Design review of a minibinder against an Oceanospirillales response regulator

The binder covers a surface formed by two helices and the neighboring loops of its target, a response regulator from Oceanospirillales, or possibly one domain of that protein. The binder has 63 residues and makes contact through two helices of its own. All structures and binding effects here come from computation, and none is measured.

Target sequence: MATILLVDDDEQFRYTAKQMLQIDNYRVIEASQGKEAIKALESHHDIELVITDICMPEMDGTELIRSLKERYPSLPVLAISGGQRTLNSRFTLGSARMAGAEQTLTKPISLAKFREAVRESLARSALR

Starting binder sequence: SEREELLEELEELLEEFMEEQERRLERRYRRGEKLNDEDFARYYREVEEFQARELKKFLKRLQ

Predicted complex (target, then binder):
Amino acid sequence: MATILLVDDDEQFRYTAKQMLQIDNYRVIEASQGKEAIKALESHHDIELVITDICMPEMDGTELIRSLKERYPSLPVLAISGGQRTLNSRFTLGSARMAGAEQTLTKPISLAKFREAVRESLARSALR
Amino acid sequence: SEREELLEELEELLEEFMEEQERRLERRYRRGEKLNDEDFARYYREVEEFQARELKKFLKRLQ
Repeated sequence: MATILLVDDDEQFRYTAKQMLQIDNYRVIEASQGKEAIKALESHHDIELVITDICMPEMDGTELIRSLKERYPSLPVLAISGGQRTLNSRFTLGSARMAGAEQTLTKPISLAKFREAVRESLARSALR
Repeated sequence: SEREELLEELEELLEEFMEEQERRLERRYRRGEKLNDEDFARYYREVEEFQARELKKFLKRLQ
């Protein structure tokens, strides 16, 4: 059973994403901001994937990804961007990939694509 | 299996709803409407709320 860290300051979206993860019986640890996410990683050594929104009110999402890749280079990161129809969506996705995110998704999130991205990310982690 | 069939049905239901909401925005744009941030926020909120409801129902059904 894989343990996933879910980072998003939007409580409603975080609830929905947790429900999607529960379909596949993942253990979910939640954080609402970057500092909580780092504390969770320090407390839980069995986290195998980080899912984070990069469009949080602070610029923590992109900086969080950079920090994670520095400290945990083998830990996959799945980045989520809001606002598909804004110019900022393309910029934020590009920034997440430059920071080291392996995969990116845009809100609103497709259940099928979300489940596939999570499985692919975990499979890469397991190959280590 | 019955679980896999129900899950496929859920995925299709959610995808069809999302695509319909996207088509509604697209039709408004093609008619010449100027879509603003609130229009996209309402689209996101409607899809998010629908998905939350259907996921909750699905998870209860697996109990």

Each round alters the parent sequence, meaning the best design so far, and is judged against it.

Round 1. When Y43F is modeled, the complex with the target is essentially unaffected. Tyr43, on the binder's second helix, rests against target Pro108, and phenylalanine does the same. The ring appears to supply this contact without help from the hydroxyl. The parent keeps Tyr43.

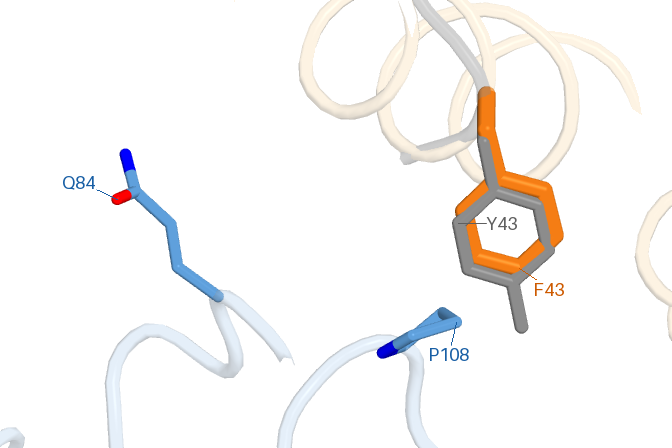
Y43F beside target Gln84 and Pro108, with the old side chain in gray, the new one in orange and target residues in blue. Dashes in these pictures mark polar contacts in a single prediction; the text follows the consensus of the predictions, so the two can differ.

Round 2. Engineered into the parent sequence, E11Y and E22Y are predicted to loosen binding greatly. Both lie on the binder's first helix. Tyr11 keeps the glutamate's contacts with target Leu111 and Ala112, but the salt bridge to Arg115 becomes a hydrogen bond. Tyr22 gives up the salt bridge to target Arg85 and finds no lasting partner, while binder Leu7 loses touch with Arg115. Removing acids that face arginines is a plausible cause, though the two changes cannot be separated. Both are discarded.

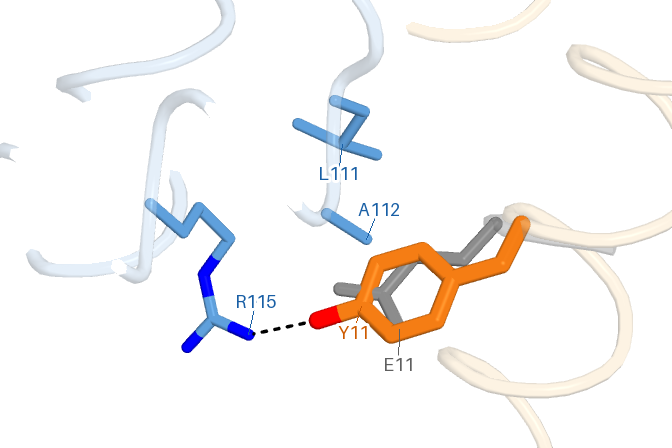
E11Y with target Leu111, Ala112 and Arg115.

Round 3. With L55Q, the predicted affinity of the binder for the target falls sharply. Leu55, on the second helix, lies against target Gln19 and Met20. The variant cannot be placed reliably on the target, so its contacts are unknown. A polar amide is probably a poor substitute for a hydrocarbon side chain beside the methionine. Leu55 stays.

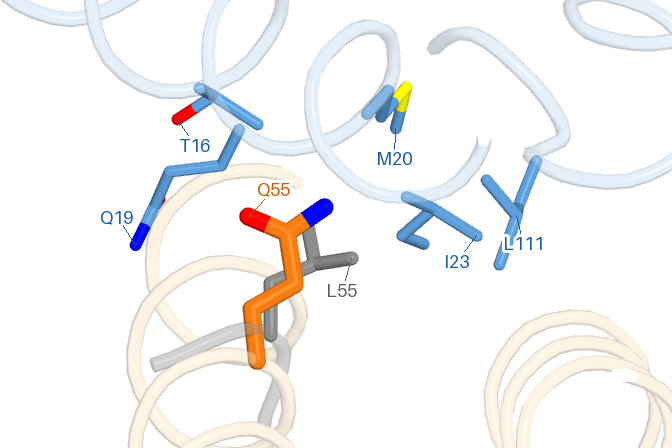
L55Q laid onto the earlier design's pose, with target Thr16, Gln19, Met20, Ile23 and Leu111.

Round 4. In the variant carrying L7M and K56R, the modeled interaction with the target is weakened. Met7, on the first helix, meets target Ile23 and Arg115 just as leucine does. On the second helix, Lys56 only grazes target Gln19, and arginine grazes both Gln19 and Tyr15. These similar contacts do not explain the loss, and neither change is kept.

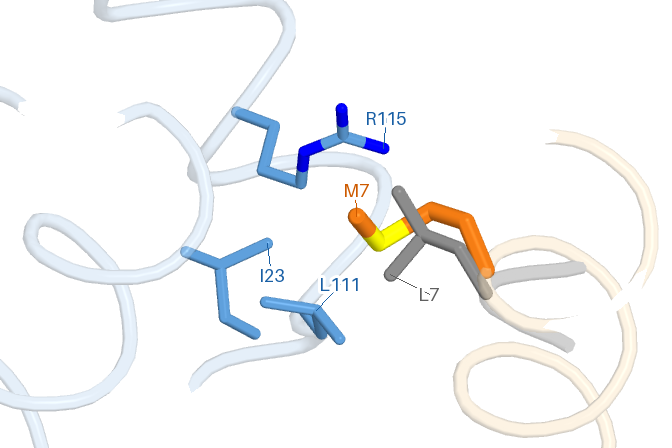
L7M with target Ile23, Leu111 and Arg115.

Round 5. Modeling L59M leaves the complex about as stable as before. Near the end of the second helix, Leu59 lies against target Gln19 and Ile23, whereas methionine leans on Gln22. Binder Glu48 also loses its hydrogen bond and packing with target Thr16 and sits near the like-charged Asp10. These shifts appear to cost little overall, and the parent stands.

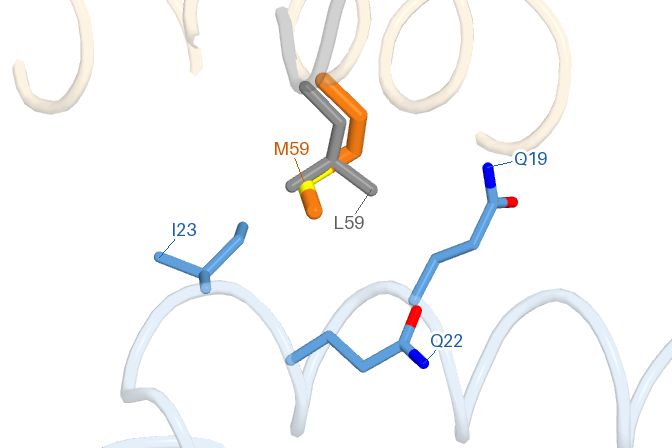
L59M with target Gln19, Gln22 and Ile23.

Round 6. Introduced together, V47E and L55F are predicted to loosen binding severely. In the parent's second helix, Val47 sits against target Pro108 and Leu55 against Gln19 and Met20. The variant has no dependable placement. A charge next to the proline could be unfavorable, as could a bulky ring at position 55, but this round cannot tell which matters. Both changes are dropped.

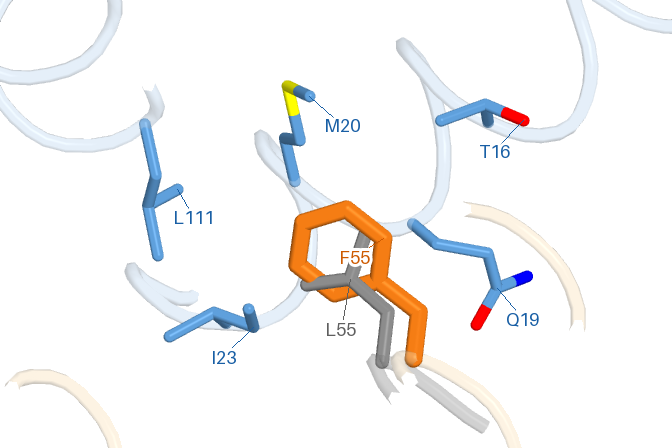
L55F with target Thr16, Gln19, Met20, Ile23 and Leu111.

Round 7. With L14F, the computed affinity falls steeply. Leucine and phenylalanine at this first-helix position both contact target Leu111. Binder Glu48 again leaves target Thr16 and approaches Asp10, but that shift is tolerated in round 5, so the contacts do not account for the result. The larger, stiffer ring may fit poorly in a space that suits leucine. Leu14 is retained.

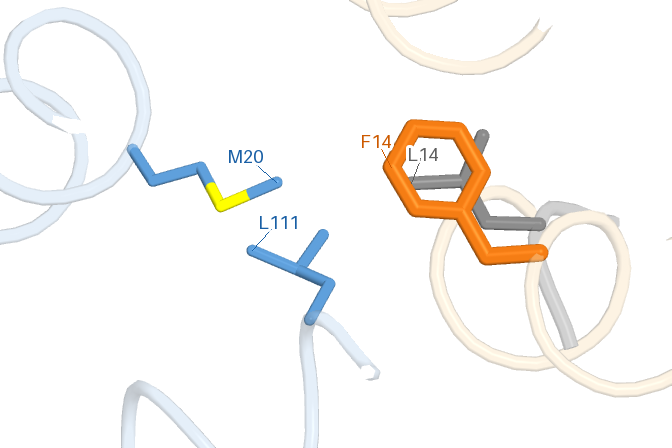
L14F with target Met20 and Leu111.

Round 8. In the L7R and L14K variant, the predicted interaction is greatly weakened. The parent's Leu7 touches target Ile23 and Arg115, and its Leu14 touches Leu111. How the variant sits on the target is uncertain. Putting positive charges against a largely nonpolar patch, next to an arginine, is likely to be costly, although neither change is tested alone. The parent keeps both leucines.

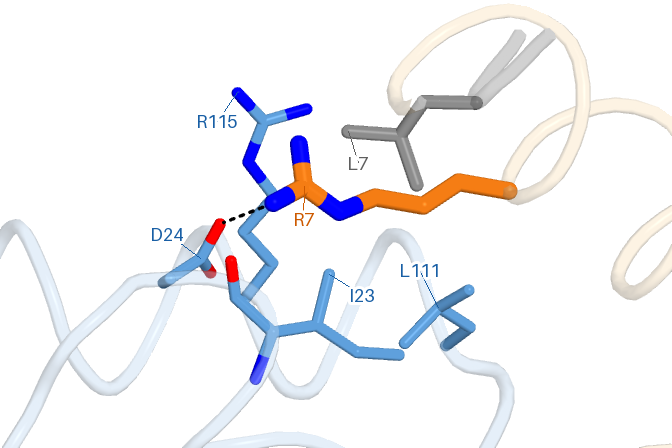
L7R with target Ile23, Asp24, Leu111 and Arg115.

Round 9. When E48W and L55V are modeled, the stability of the complex is little changed. Glu48, on the second helix, contacts target Phe13 and Thr16 and hydrogen bonds to the threonine. Tryptophan loses that bond but extends the packing to Met20 and Ile109. Val55 keeps the contacts with Gln19 and Met20 and adds Ile23. Elsewhere, binder Asp37 reaches target Thr86, and binder Gln51 gains contact with Met20 and a hydrogen bond to the Leu111 backbone. The broader interface brings no clear benefit, and the pair is not adopted.

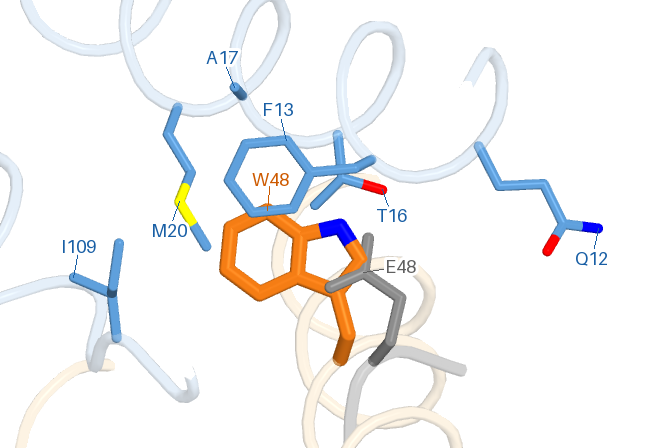
E48W with target Gln12, Phe13, Thr16, Ala17, Met20 and Ile109.

Round 10. Engineered into the parent sequence, E49N and L59H tighten predicted binding. Both are on the second helix. Glu49 has no lasting contact, while asparagine brushes target Gln12. His59 keeps the leucine's contacts with target Gln19 and Ile23, adds Gln22, and hydrogen bonds to the Gln19 backbone. A ring that can both pack and hydrogen bond seems suited to this partly polar site, and removing an acid may help near target Asp10. The gain belongs to the pair, and this variant becomes the parent sequence.

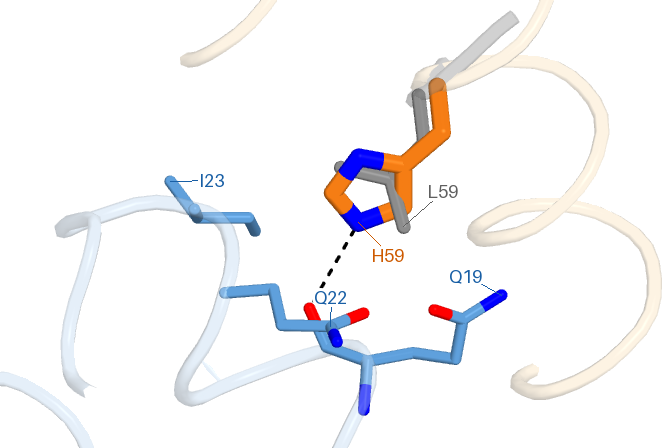
L59H with target Gln19, Gln22 and Ile23.

Round 11. With Y44F, the predicted affinity stays about where it is. Either ring at this second-helix position lies against target Gly83, Lys107 and Pro108, so the hydroxyl again looks dispensable. Binder Met18 gains contact with target Ser110, and binder Asn49 hydrogen bonds to Gln12, without evident benefit. The parent keeps Tyr44.

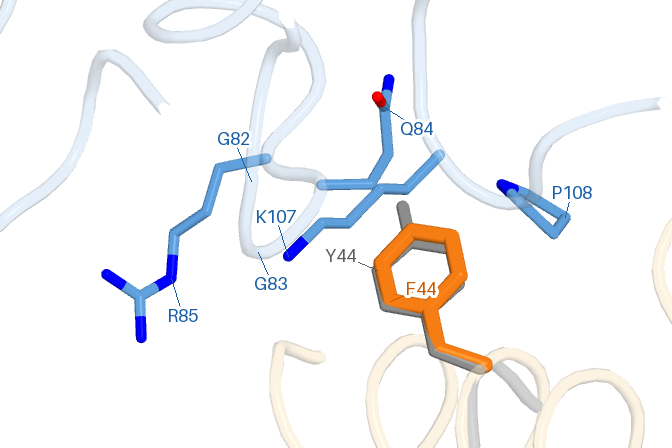
Y44F with target Gly83, Gln84, Arg85, Lys107 and Pro108.

Round 12. In the D37H and A52S variant, the modeled interaction is preserved. Both second-helix positions are marginal to the interface. Residue 37 skims target Gln84 before and after, and the light contact of residue 52 shifts from Gln12 and Thr16 to Tyr15 and Thr16. Binder Lys56 settles against target Tyr15, and the Met18 contact with Ser110 recurs. Such glancing contacts probably contribute little, and neither change is carried forward.

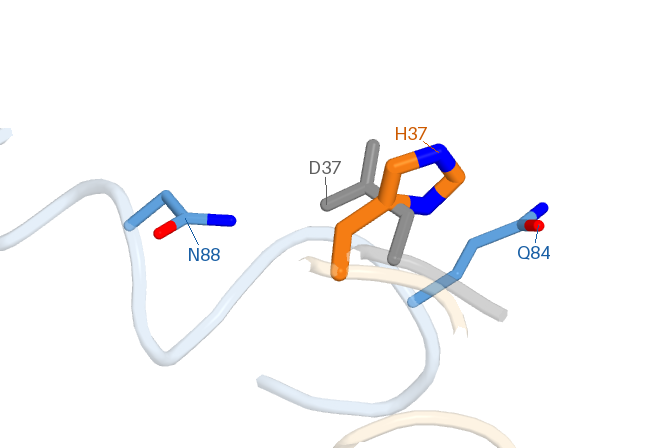
D37H with target Gln84 and Asn88.

Round 13. When Q51L and F58L are modeled, the complex is strongly destabilized. Gln51, on the second helix, hydrogen bonds to the backbone of target Ile109. Leucine cannot do so and rests against Thr16 and Met20 instead. Leu58 keeps the phenylalanine's contact with target Ile23, using a smaller side chain. Binder Glu15 loses its hydrogen bond to target Ser110, while binder Arg45 gains a salt bridge to Asp10 and a hydrogen bond and packing with Gln12. The lost bonds to the target loop may explain the decline, though the missing ring could also contribute. Both changes are rejected.

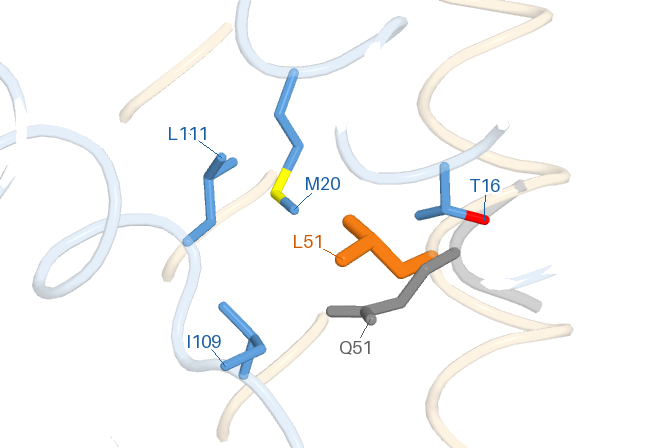
Q51L with target Thr16, Met20, Ile109 and Leu111.

Round 14. Engineered into the parent sequence alone, L55V is predicted to preserve binding. Valine holds the same contacts with target Gln19 and Met20. Binder Gln51 now touches Met20 too, and the Met18 and Asn49 contacts of round 11 return. Set against round 3, this suggests that nonpolar character matters more here than leucine's full length. Leu55 remains.

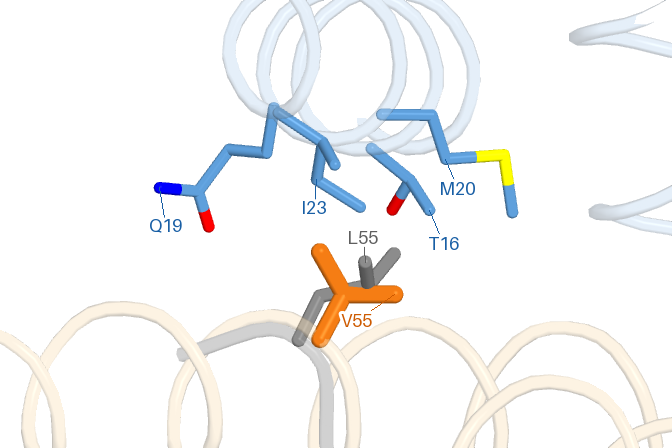
L55V with target Thr16, Gln19, Met20 and Ile23.

Round 15. With A52M, the computed affinity holds about level. Alanine only skirts target Gln12 and Thr16, whereas methionine reaches far enough to lie against Gln12 and Tyr15. Binder Lys56 also meets Tyr15, and the same Met18 and Asn49 contacts appear. There is room for a long side chain, but filling it seems to earn little, so Ala52 stays.

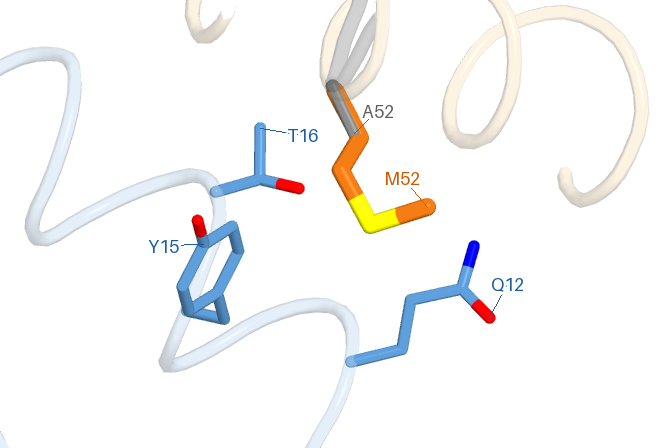
A52M with target Gln12, Tyr15 and Thr16.

Round 16. In the E48L variant, the predicted interaction with the target is strengthened. In the current parent, Glu48 contacts only target Phe13, while leucine nestles against Gln12, Phe13 and Thr16. Binder Arg45 forms a salt bridge with target Asp10 and a hydrogen bond with Gln12, and Met18 meets Ser110. Leucine probably suits the aromatic neighbor better and removes a negative charge near Asp10. Tryptophan, paired with L55V in the earlier parent, gives no such gain, so fit may matter as well as nonpolar character. This variant becomes the parent sequence.

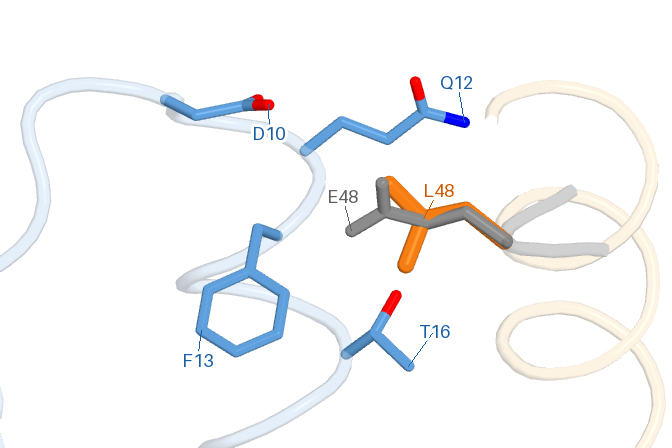
E48L with target Asp10, Gln12, Phe13 and Thr16.

Round 17. Modeling A52Q leaves the complex essentially as stable as before. In this parent Ala52 already touches target Tyr15. Glutamine keeps that contact and adds a hydrogen bond to Gln12, and binder Lys56 also meets Tyr15. A bond at the edge of the interface may do little more than replace one to water. The change is not kept.

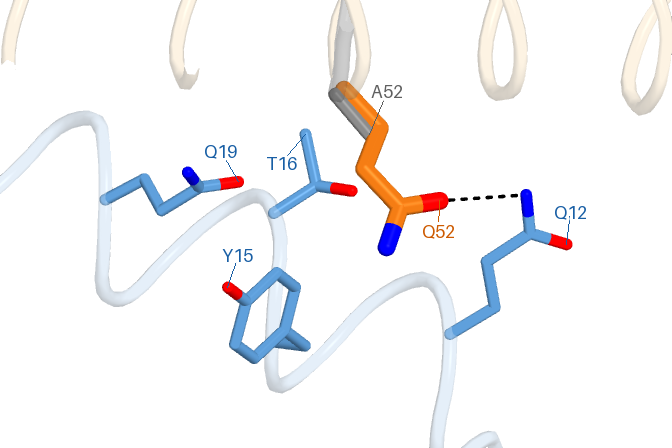
A52Q with target Gln12, Tyr15, Thr16 and Gln19.

The best design is the round 16 variant, which carries E48L, E49N and L59H. It is predicted to bind far better than the starting design, and its interface is modeled with confidence.

Final binder sequence: SEREELLEELEELLEEFMEEQERRLERRYRRGEKLNDEDFARYYREVLNFQARELKKFHKRLQ

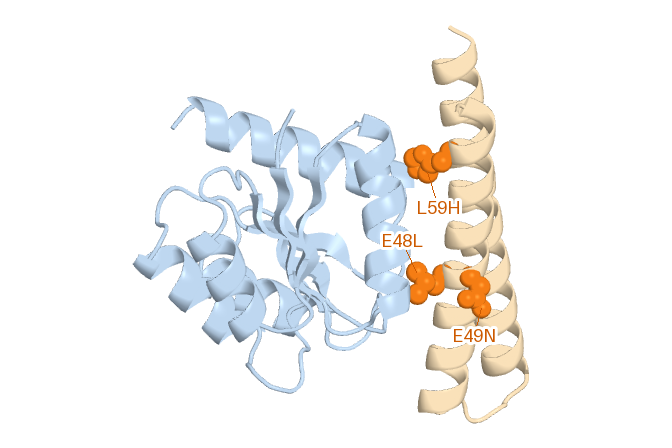
The whole final complex, with the target in pale blue, the binder in pale orange and the side chains that differ from the start as orange spheres.

The predictions favor a binder that covers the target's nonpolar residues with moderately sized hydrocarbon side chains. That means leucine at binder position 48 against target Phe13 and Thr16, leucine or valine at 55 against Met20, and leucine at 14 against Leu111. Binder Leu7 and Phe58 cover target Ile23, while Met18, Val47 and the rings at 43 and 44 surround Pro108. Either ring can be tyrosine or phenylalanine.

Around this core, the favored design places matched polar groups. Binder Glu11 pairs with target Arg115, Arg45 with Asp10, Glu15 with Ser110, and Gln51 with the Ile109 backbone. Asn49 bonds to target Gln12 and His59 to the Gln19 backbone. These roles rest on modeled contacts and paired changes, so their individual worth is uncertain.

The clearest substitutions to avoid are glutamine at binder position 55 and phenylalanine at 14, and glutamate at 48 is less favorable than leucine. Evidence from paired changes also argues against adding charges at 7, 14 or 47, putting a ring at 55, removing the acids at 11 and 22, or replacing Gln51 and Phe58 with leucines. Position 52 accepts varied side chains, but its extra contacts bring no predicted gain.